Biochemist: The target is a periplasmic mercury ion-binding protein from Pseudomonadota: MNTRLFGFAVLLSSFLFTPVAYSATQTVTLGVPDMYCEVCPITVKKSLVKVPGVSKVNVSLESKEAVVTFDDAKTNVSLLMDATKNAGYPSTVKPPRGK

The starting minibinder is: SPPYLAGASPATQRLVRRIMRRVRRALREGGDRRAVMRIFEEYEDELFDEVLRAFEGAMAEIHAAQ

Predicted structure:
Amino acid sequence: MNTRLFGFAVLLSSFLFTPVAYSATQTVTLGVPDMYCEVCPITVKKSLVKVPGVSKVNVSLESKEAVVTFDDAKTNVSLLMDATKNAGYPSTVKPPRGK
Amino acid sequence: SPPYLAGASPATQRLVRRIMRRVRRALREGGDRRAVMRIFEEYEDELFDEVLRAFEGAMAEIHAAQ
């Protein structure tokens, strides 16, 4: 009686402890203060869309920001900042608007 | 030729000169920064790394001449 219940609980526990790798869509706002020129947003955008896992990039010259949507299983904010830095536009993480 | 075109391919130089003619015309006609940005956005698919470097060099020289 207890041996079958123990074996069932162990199987259930092992299944719960081997999680499927979850990907989550994340959004980050990067400040890009060196973006002063009318062509600069295109360079920043292209540097970010090249990163595997990036699905959307919105760049604003007026606010000097890039809003990046990405798959956190494929990339991370550090790699996104590396991409803009290597393109000549070092960036910093900004707090999300509204939280 | 301008320093920002030095070492660029002839195709890149022709494209940069063509786009800059449009940019200068827009500015003479009273266009603002947003009008210039729309011109570059129109050419976005042709703005690969060599062309982008040329334009960023051009902008750096313009800003340095302030």

Structural biologist: Every structure and effect on binding here is a computed prediction, not a measurement.

Biochemist: Suppose I put phenylalanine in place of the binder's Met59, which rests against target Cys37 from helix 3. What happens to binding?

Structural biologist: Predicted binding stays put, so methionine remains. The ring touches Cys37 and also target Val39, but seems merely an equivalent hydrophobic cover.

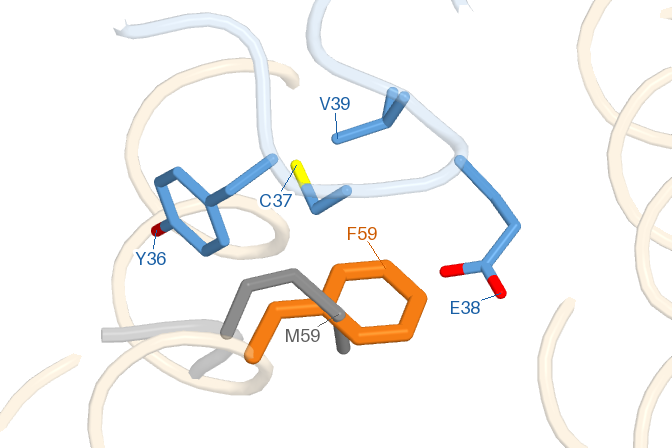
Phenylalanine in place of Met59 near target Cys37 and Val39, with the old side chain gray, the new one orange and target residues blue. Dashes in these pictures mark polar contacts in a single prediction; the text goes by what most predictions agree on, which may be fewer bonds.

Biochemist: Binder Met37, in helix 2, touches target Glu38 and Leu61, while Asp49, in helix 3, has no steady contact. Does isoleucine in place of Met37, with glutamate in place of Asp49, strengthen or weaken the complex?

Structural biologist: Neither, in the prediction, and the baseline stands. Isoleucine meets the same partners and Glu49 stays uninvolved, as might be expected of conservative swaps.

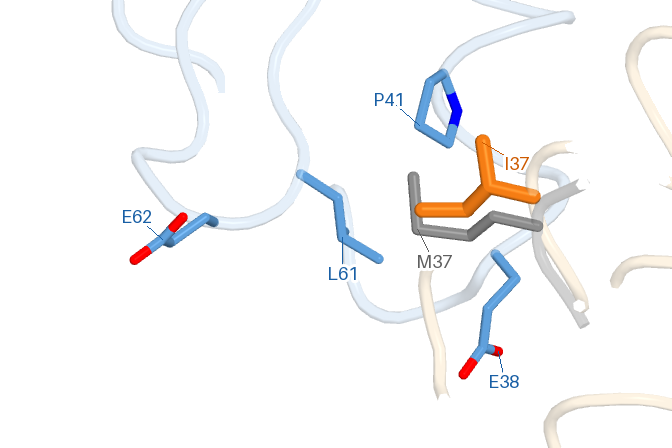
Isoleucine in place of Met37, with target Glu38 and Leu61.

Biochemist: Binder Glu44, in helix 2, forms a salt bridge with target Lys45 and a backbone hydrogen bond to target Lys46. Does tyrosine in place of Glu44 hurt binding?

Structural biologist: No, it is predicted to help, and this becomes the baseline. Tyrosine keeps the backbone bond and lies against target Ile42, Lys45 and Lys46. Lysines have long hydrocarbon stems, and covering those and the isoleucine probably outweighs an exposed salt bridge.

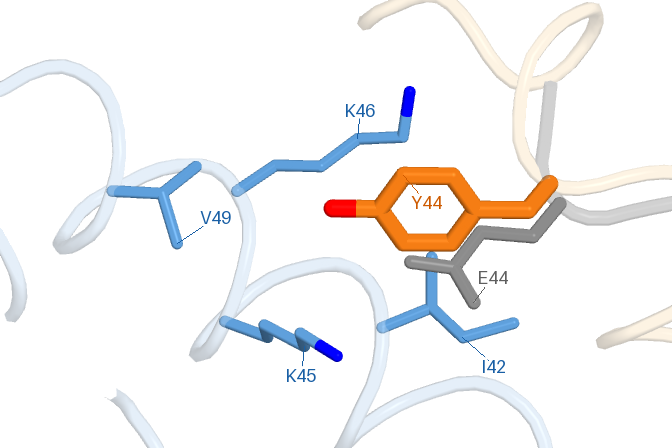
Tyrosine in place of Glu44, with target Ile42, Lys45 and Lys46.

Biochemist: Does proline in place of Val36, which touches target Glu38 from helix 2, impair binding?

Structural biologist: Yes, predicted binding is severely impaired, with no reliable placement on the target. Proline lacks the backbone hydrogen a helix needs, so it likely distorts this one. Valine stays.

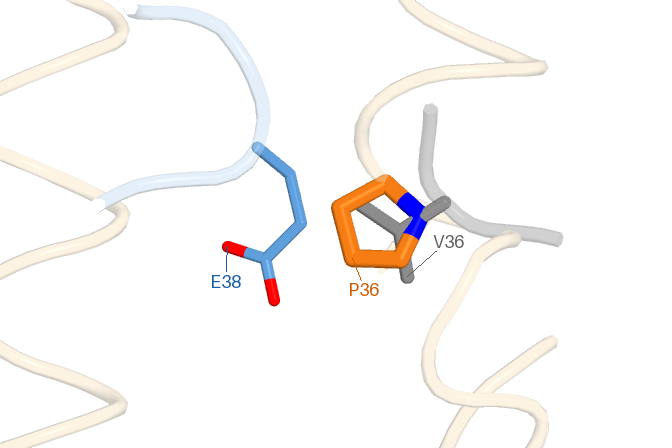
Proline in place of Val36, overlaid on the earlier pose beside target Glu38.

Biochemist: Binder Glu56, in helix 3, hydrogen-bonds to target Thr43 and Tyr89 and leans on the latter. What happens with tyrosine in place of Glu56?

Structural biologist: Predicted binding drops sharply, and we keep glutamate. The variant finds no convincing position, perhaps because a rigid ring cannot fit where the slender glutamate makes its bonds.

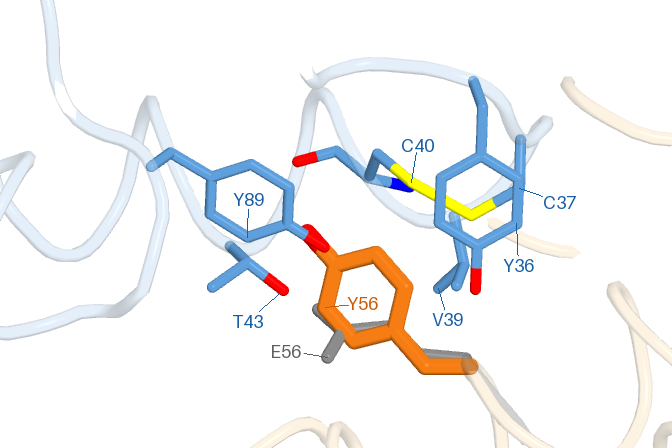
Tyrosine in place of Glu56, overlaid on the earlier pose near target Thr43 and Tyr89.

Biochemist: Neither Gln13 in the binder's helix 1 nor Gly57 in helix 3 steadily touches the target. Does arginine in place of Gln13, with alanine in place of Gly57, strengthen or weaken the complex?

Structural biologist: It strengthens the modelled complex, and both swaps carry forward. Neither new residue engages the target, so contacts don't explain it. Alanine may steady the helix better than glycine, but neither swap can be credited separately.

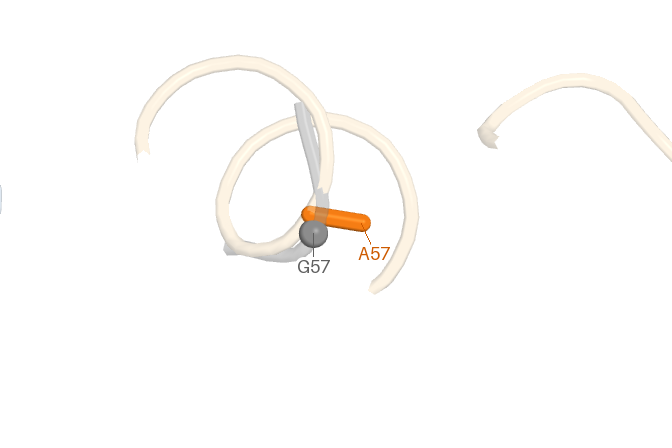
Alanine in place of Gly57, with no target residue close enough to draw.

Biochemist: Binder Tyr44 covers target Ile42, Lys45 and Lys46. Does going back to glutamate in place of Tyr44 hurt?

Structural biologist: Yes, it hurts predicted binding badly, so tyrosine stays. Glutamate regains the Lys45 salt bridge and keeps the backbone bond, but no longer nestles against Ile42 and Lys46. That suggests coverage matters more here than charge.

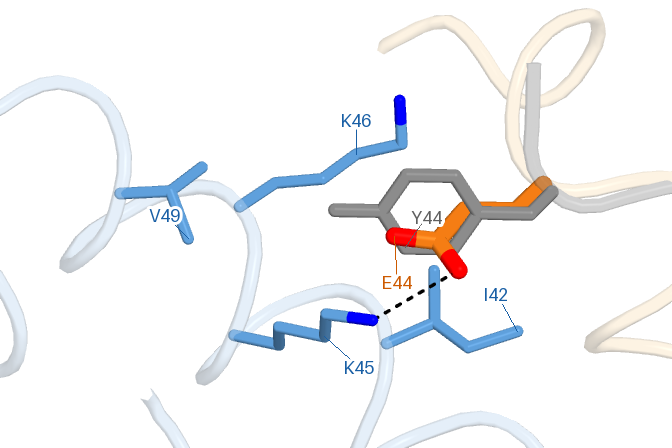
Glutamate in place of Tyr44, with target Ile42, Lys45 and Lys46.

Biochemist: Binder Arg34, in helix 2, forms a salt bridge with target Glu62. Does isoleucine in place of Arg34, with leucine in place of Tyr44 on that same Ile42 patch, impair binding?

Structural biologist: Yes, greatly in the prediction, and both are dropped. No dependable arrangement emerges. Losing the charge, the ring or both could be responsible.

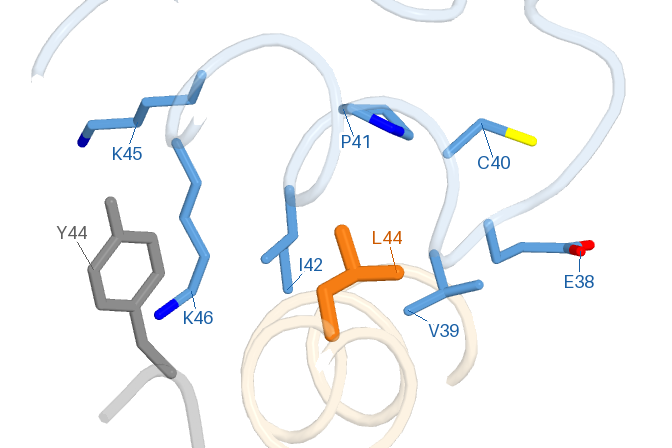
Leucine in place of Tyr44, overlaid on the earlier pose near target Ile42, Lys45 and Lys46.

Biochemist: Besides bonding to target Thr43 and Tyr89, binder Glu56 now has a backbone hydrogen bond to target Tyr36. Say I introduce valine in place of Glu56. What happens?

Structural biologist: Computed binding falls steeply, with no trustworthy pose, so glutamate stays. Valine is short and nonpolar, and presumably leaves those target hydroxyls without a partner.

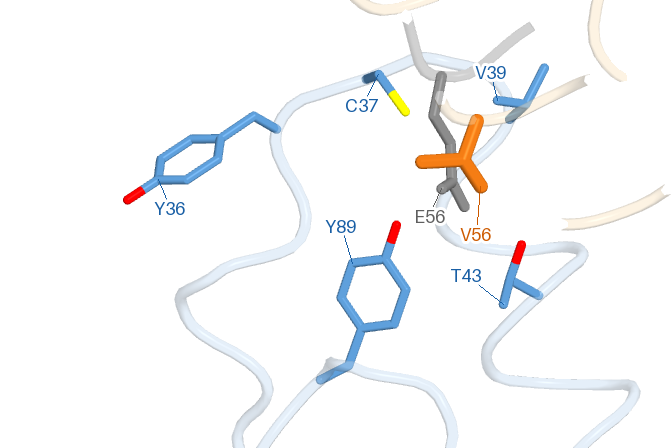
Valine in place of Glu56, with target Tyr36, Thr43 and Tyr89.

Biochemist: Binder Phe55, in helix 3, sits against target Val39. Does leucine in place of Phe55 strengthen or weaken the complex?

Structural biologist: It is predicted to strengthen it, giving a new baseline. Leucine touches the same valine, so contacts alone don't explain the gain. A smaller, more flexible side chain may let the helix settle better.

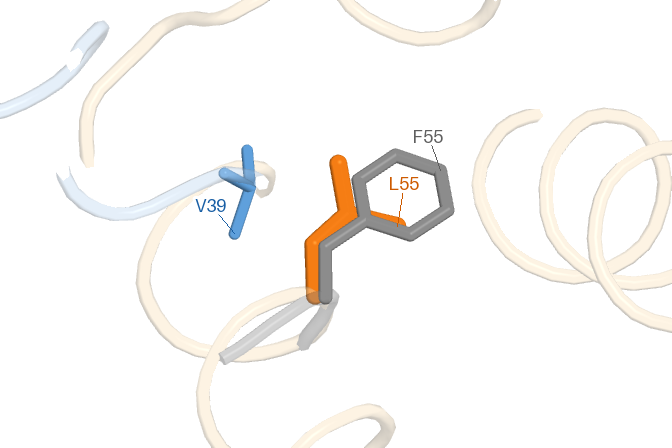
Leucine in place of Phe55, with target Val39.

Biochemist: Does phenylalanine in place of Leu52, which meets target Ile42 and Thr43 from helix 3, hurt binding?

Structural biologist: Yes, the predicted loss is large, and leucine stays. The ring additionally reaches target Val39 and Lys46, but binder Glu56 loses its bonds to target Tyr36 and Thr43, and binder Ala60 leaves Tyr36. The bulk probably pries helix 3 away.

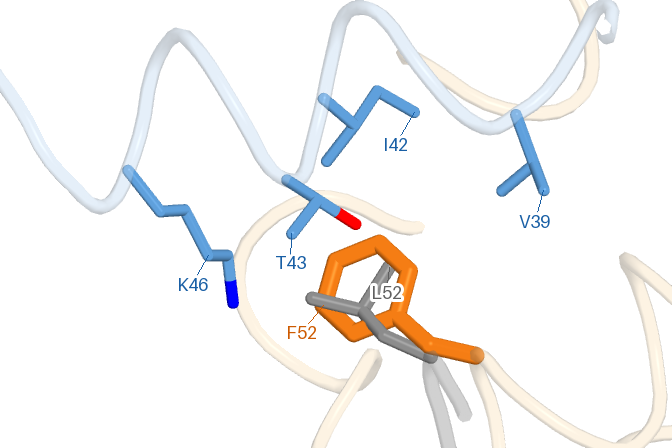
Phenylalanine in place of Leu52, with target Val39, Ile42, Thr43 and Lys46.

Biochemist: Does valine in place of Ala60, which touches target Tyr36 from helix 3, impair binding?

Structural biologist: No, predicted binding is left about intact, and the baseline is unchanged. Valine makes no lasting contact, and binder Met59 slips off target Cys37, so these peripheral contacts seem dispensable.

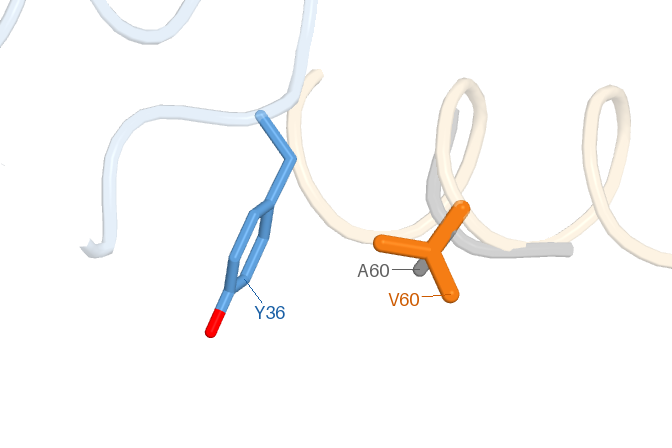
Valine in place of Ala60, with target Tyr36.

Biochemist: In helix 2, Phe40 contacts target Glu38 and Val39, while Tyr44 lies on target Ile42 and Lys46. What happens with tyrosine in place of Phe40 and histidine in place of Tyr44?

Structural biologist: Predicted binding decreases greatly, so neither is kept. Tyr40 retains its partners, but His44 loses hold of the target. Binder Asp49 gains a salt bridge to target Lys46 and binder His63 meets target Cys37, evidently without compensating. I suspect the smaller, more polar histidine, though the added hydroxyl could contribute.

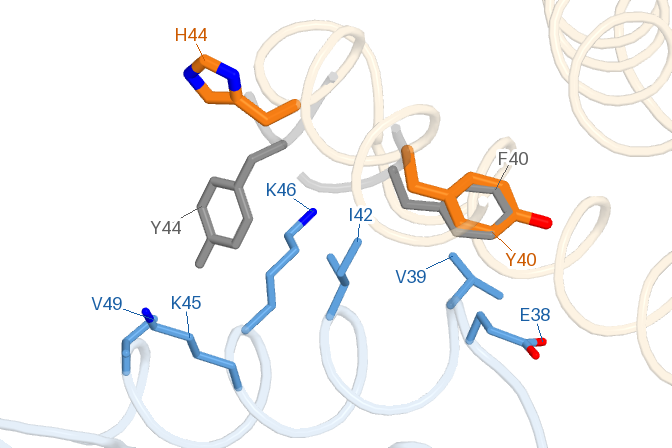
Tyrosine in place of Phe40 and histidine in place of Tyr44, with target Glu38, Val39, Ile42 and Lys46.

Biochemist: Does tryptophan in place of Met59, again at target Cys37, strengthen or weaken the complex?

Structural biologist: It weakens the modelled complex drastically, so methionine stays. Tryptophan touches Cys37 and hydrogen-bonds to target Glu38, but binder Glu56 and Ala60 lose target Tyr36, and Glu56 no longer leans on target Tyr89. Phenylalanine was tolerated earlier, so the double ring is probably too big.

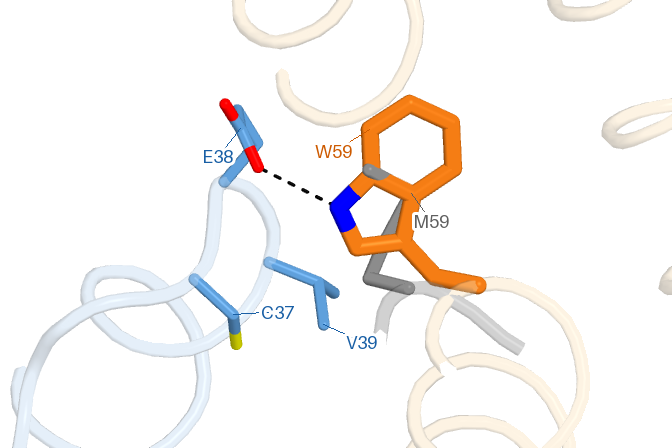
Tryptophan in place of Met59, with target Cys37, Glu38 and Val39.

Biochemist: Binder Glu56 bonds to target Tyr36, Thr43 and Tyr89 and brushes target Val39. Does lysine in place of Glu56 hurt?

Structural biologist: No, predicted binding is essentially unchanged, though glutamate remains in the baseline. Lysine still hydrogen-bonds to Tyr89 and touches target Cys37, while binder Met59 and Ala60 lose their contacts. Given the tyrosine and valine variants, a long, flexible, polar side chain seems to matter more than the sign of its charge.

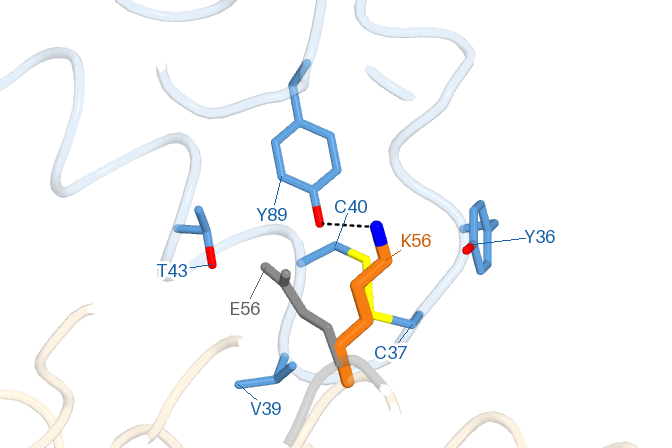
Lysine in place of Glu56, with target Cys37, Thr43 and Tyr89.

Biochemist: Does valine in place of Leu55, against target Val39, impair binding?

Structural biologist: Yes, predicted binding is impaired, and leucine stays. Valine still touches Val39, but binder Glu56 and Ala60 lose target Tyr36, and binder Met59 loses target Cys37. Being shorter and less suited to helices, valine may shift helix 3. Leucine appears the best fit of the three.

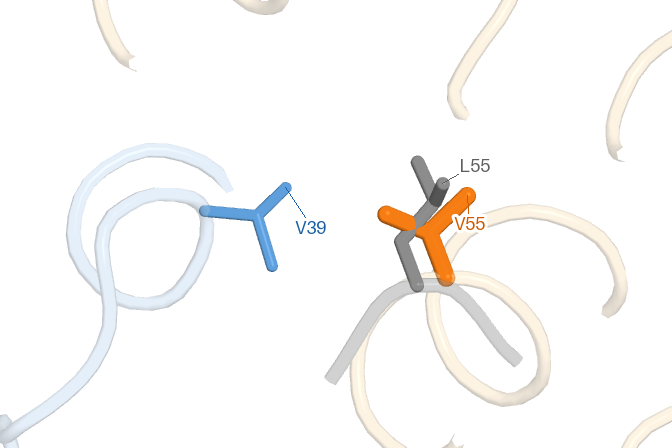
Valine in place of Leu55, with target Val39.

Biochemist: Which design comes out best overall?

Structural biologist: The one carrying Arg13, Tyr44, Leu55 and Ala57, with a confidently modelled interface and far better predicted binding than the start: SPPYLAGASPATRRLVRRIMRRVRRALREGGDRRAVMRIFEEYYDELFDEVLRALEAAMAEIHAAQ

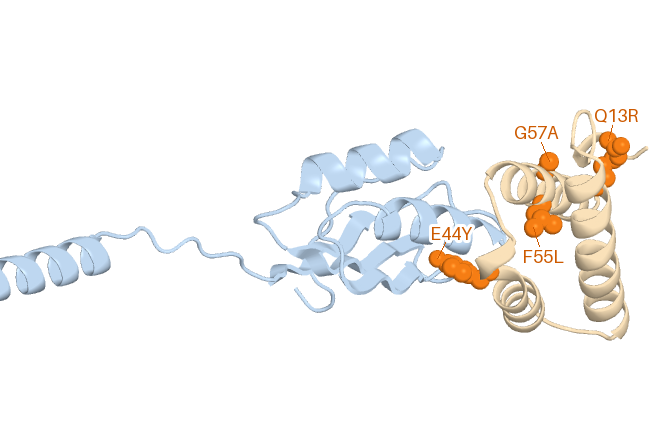
The final complex, with the target pale blue, the binder pale orange and side chains that differ from the start as orange spheres.

Biochemist: So what does this target want from a binder?

Structural biologist: The predictions favor well-fitted hydrophobic cover over the target's Val39, Ile42 and Lys46 stem, supplied by the binder's Phe40, Tyr44, Leu47, Leu52 and Leu55. Tyrosine does best at position 44, and leucine at 52 and 55. Binder position 56 suits a long polar side chain, glutamate or lysine, that can hydrogen-bond to target Tyr89.

Around target Glu38, binder Arg33 supplies a salt bridge, though no variant tests it, while Val36 and Met37 add nonpolar contact. Binder position 59 accepts methionine or phenylalanine against target Cys37.

In the binder, avoid proline at 36, glutamate at 44, valine at 55, tyrosine or valine at 56, and oversized rings such as phenylalanine at 52 or tryptophan at 59. Extra contacts seem a poor trade when they unseat the rest of the helix.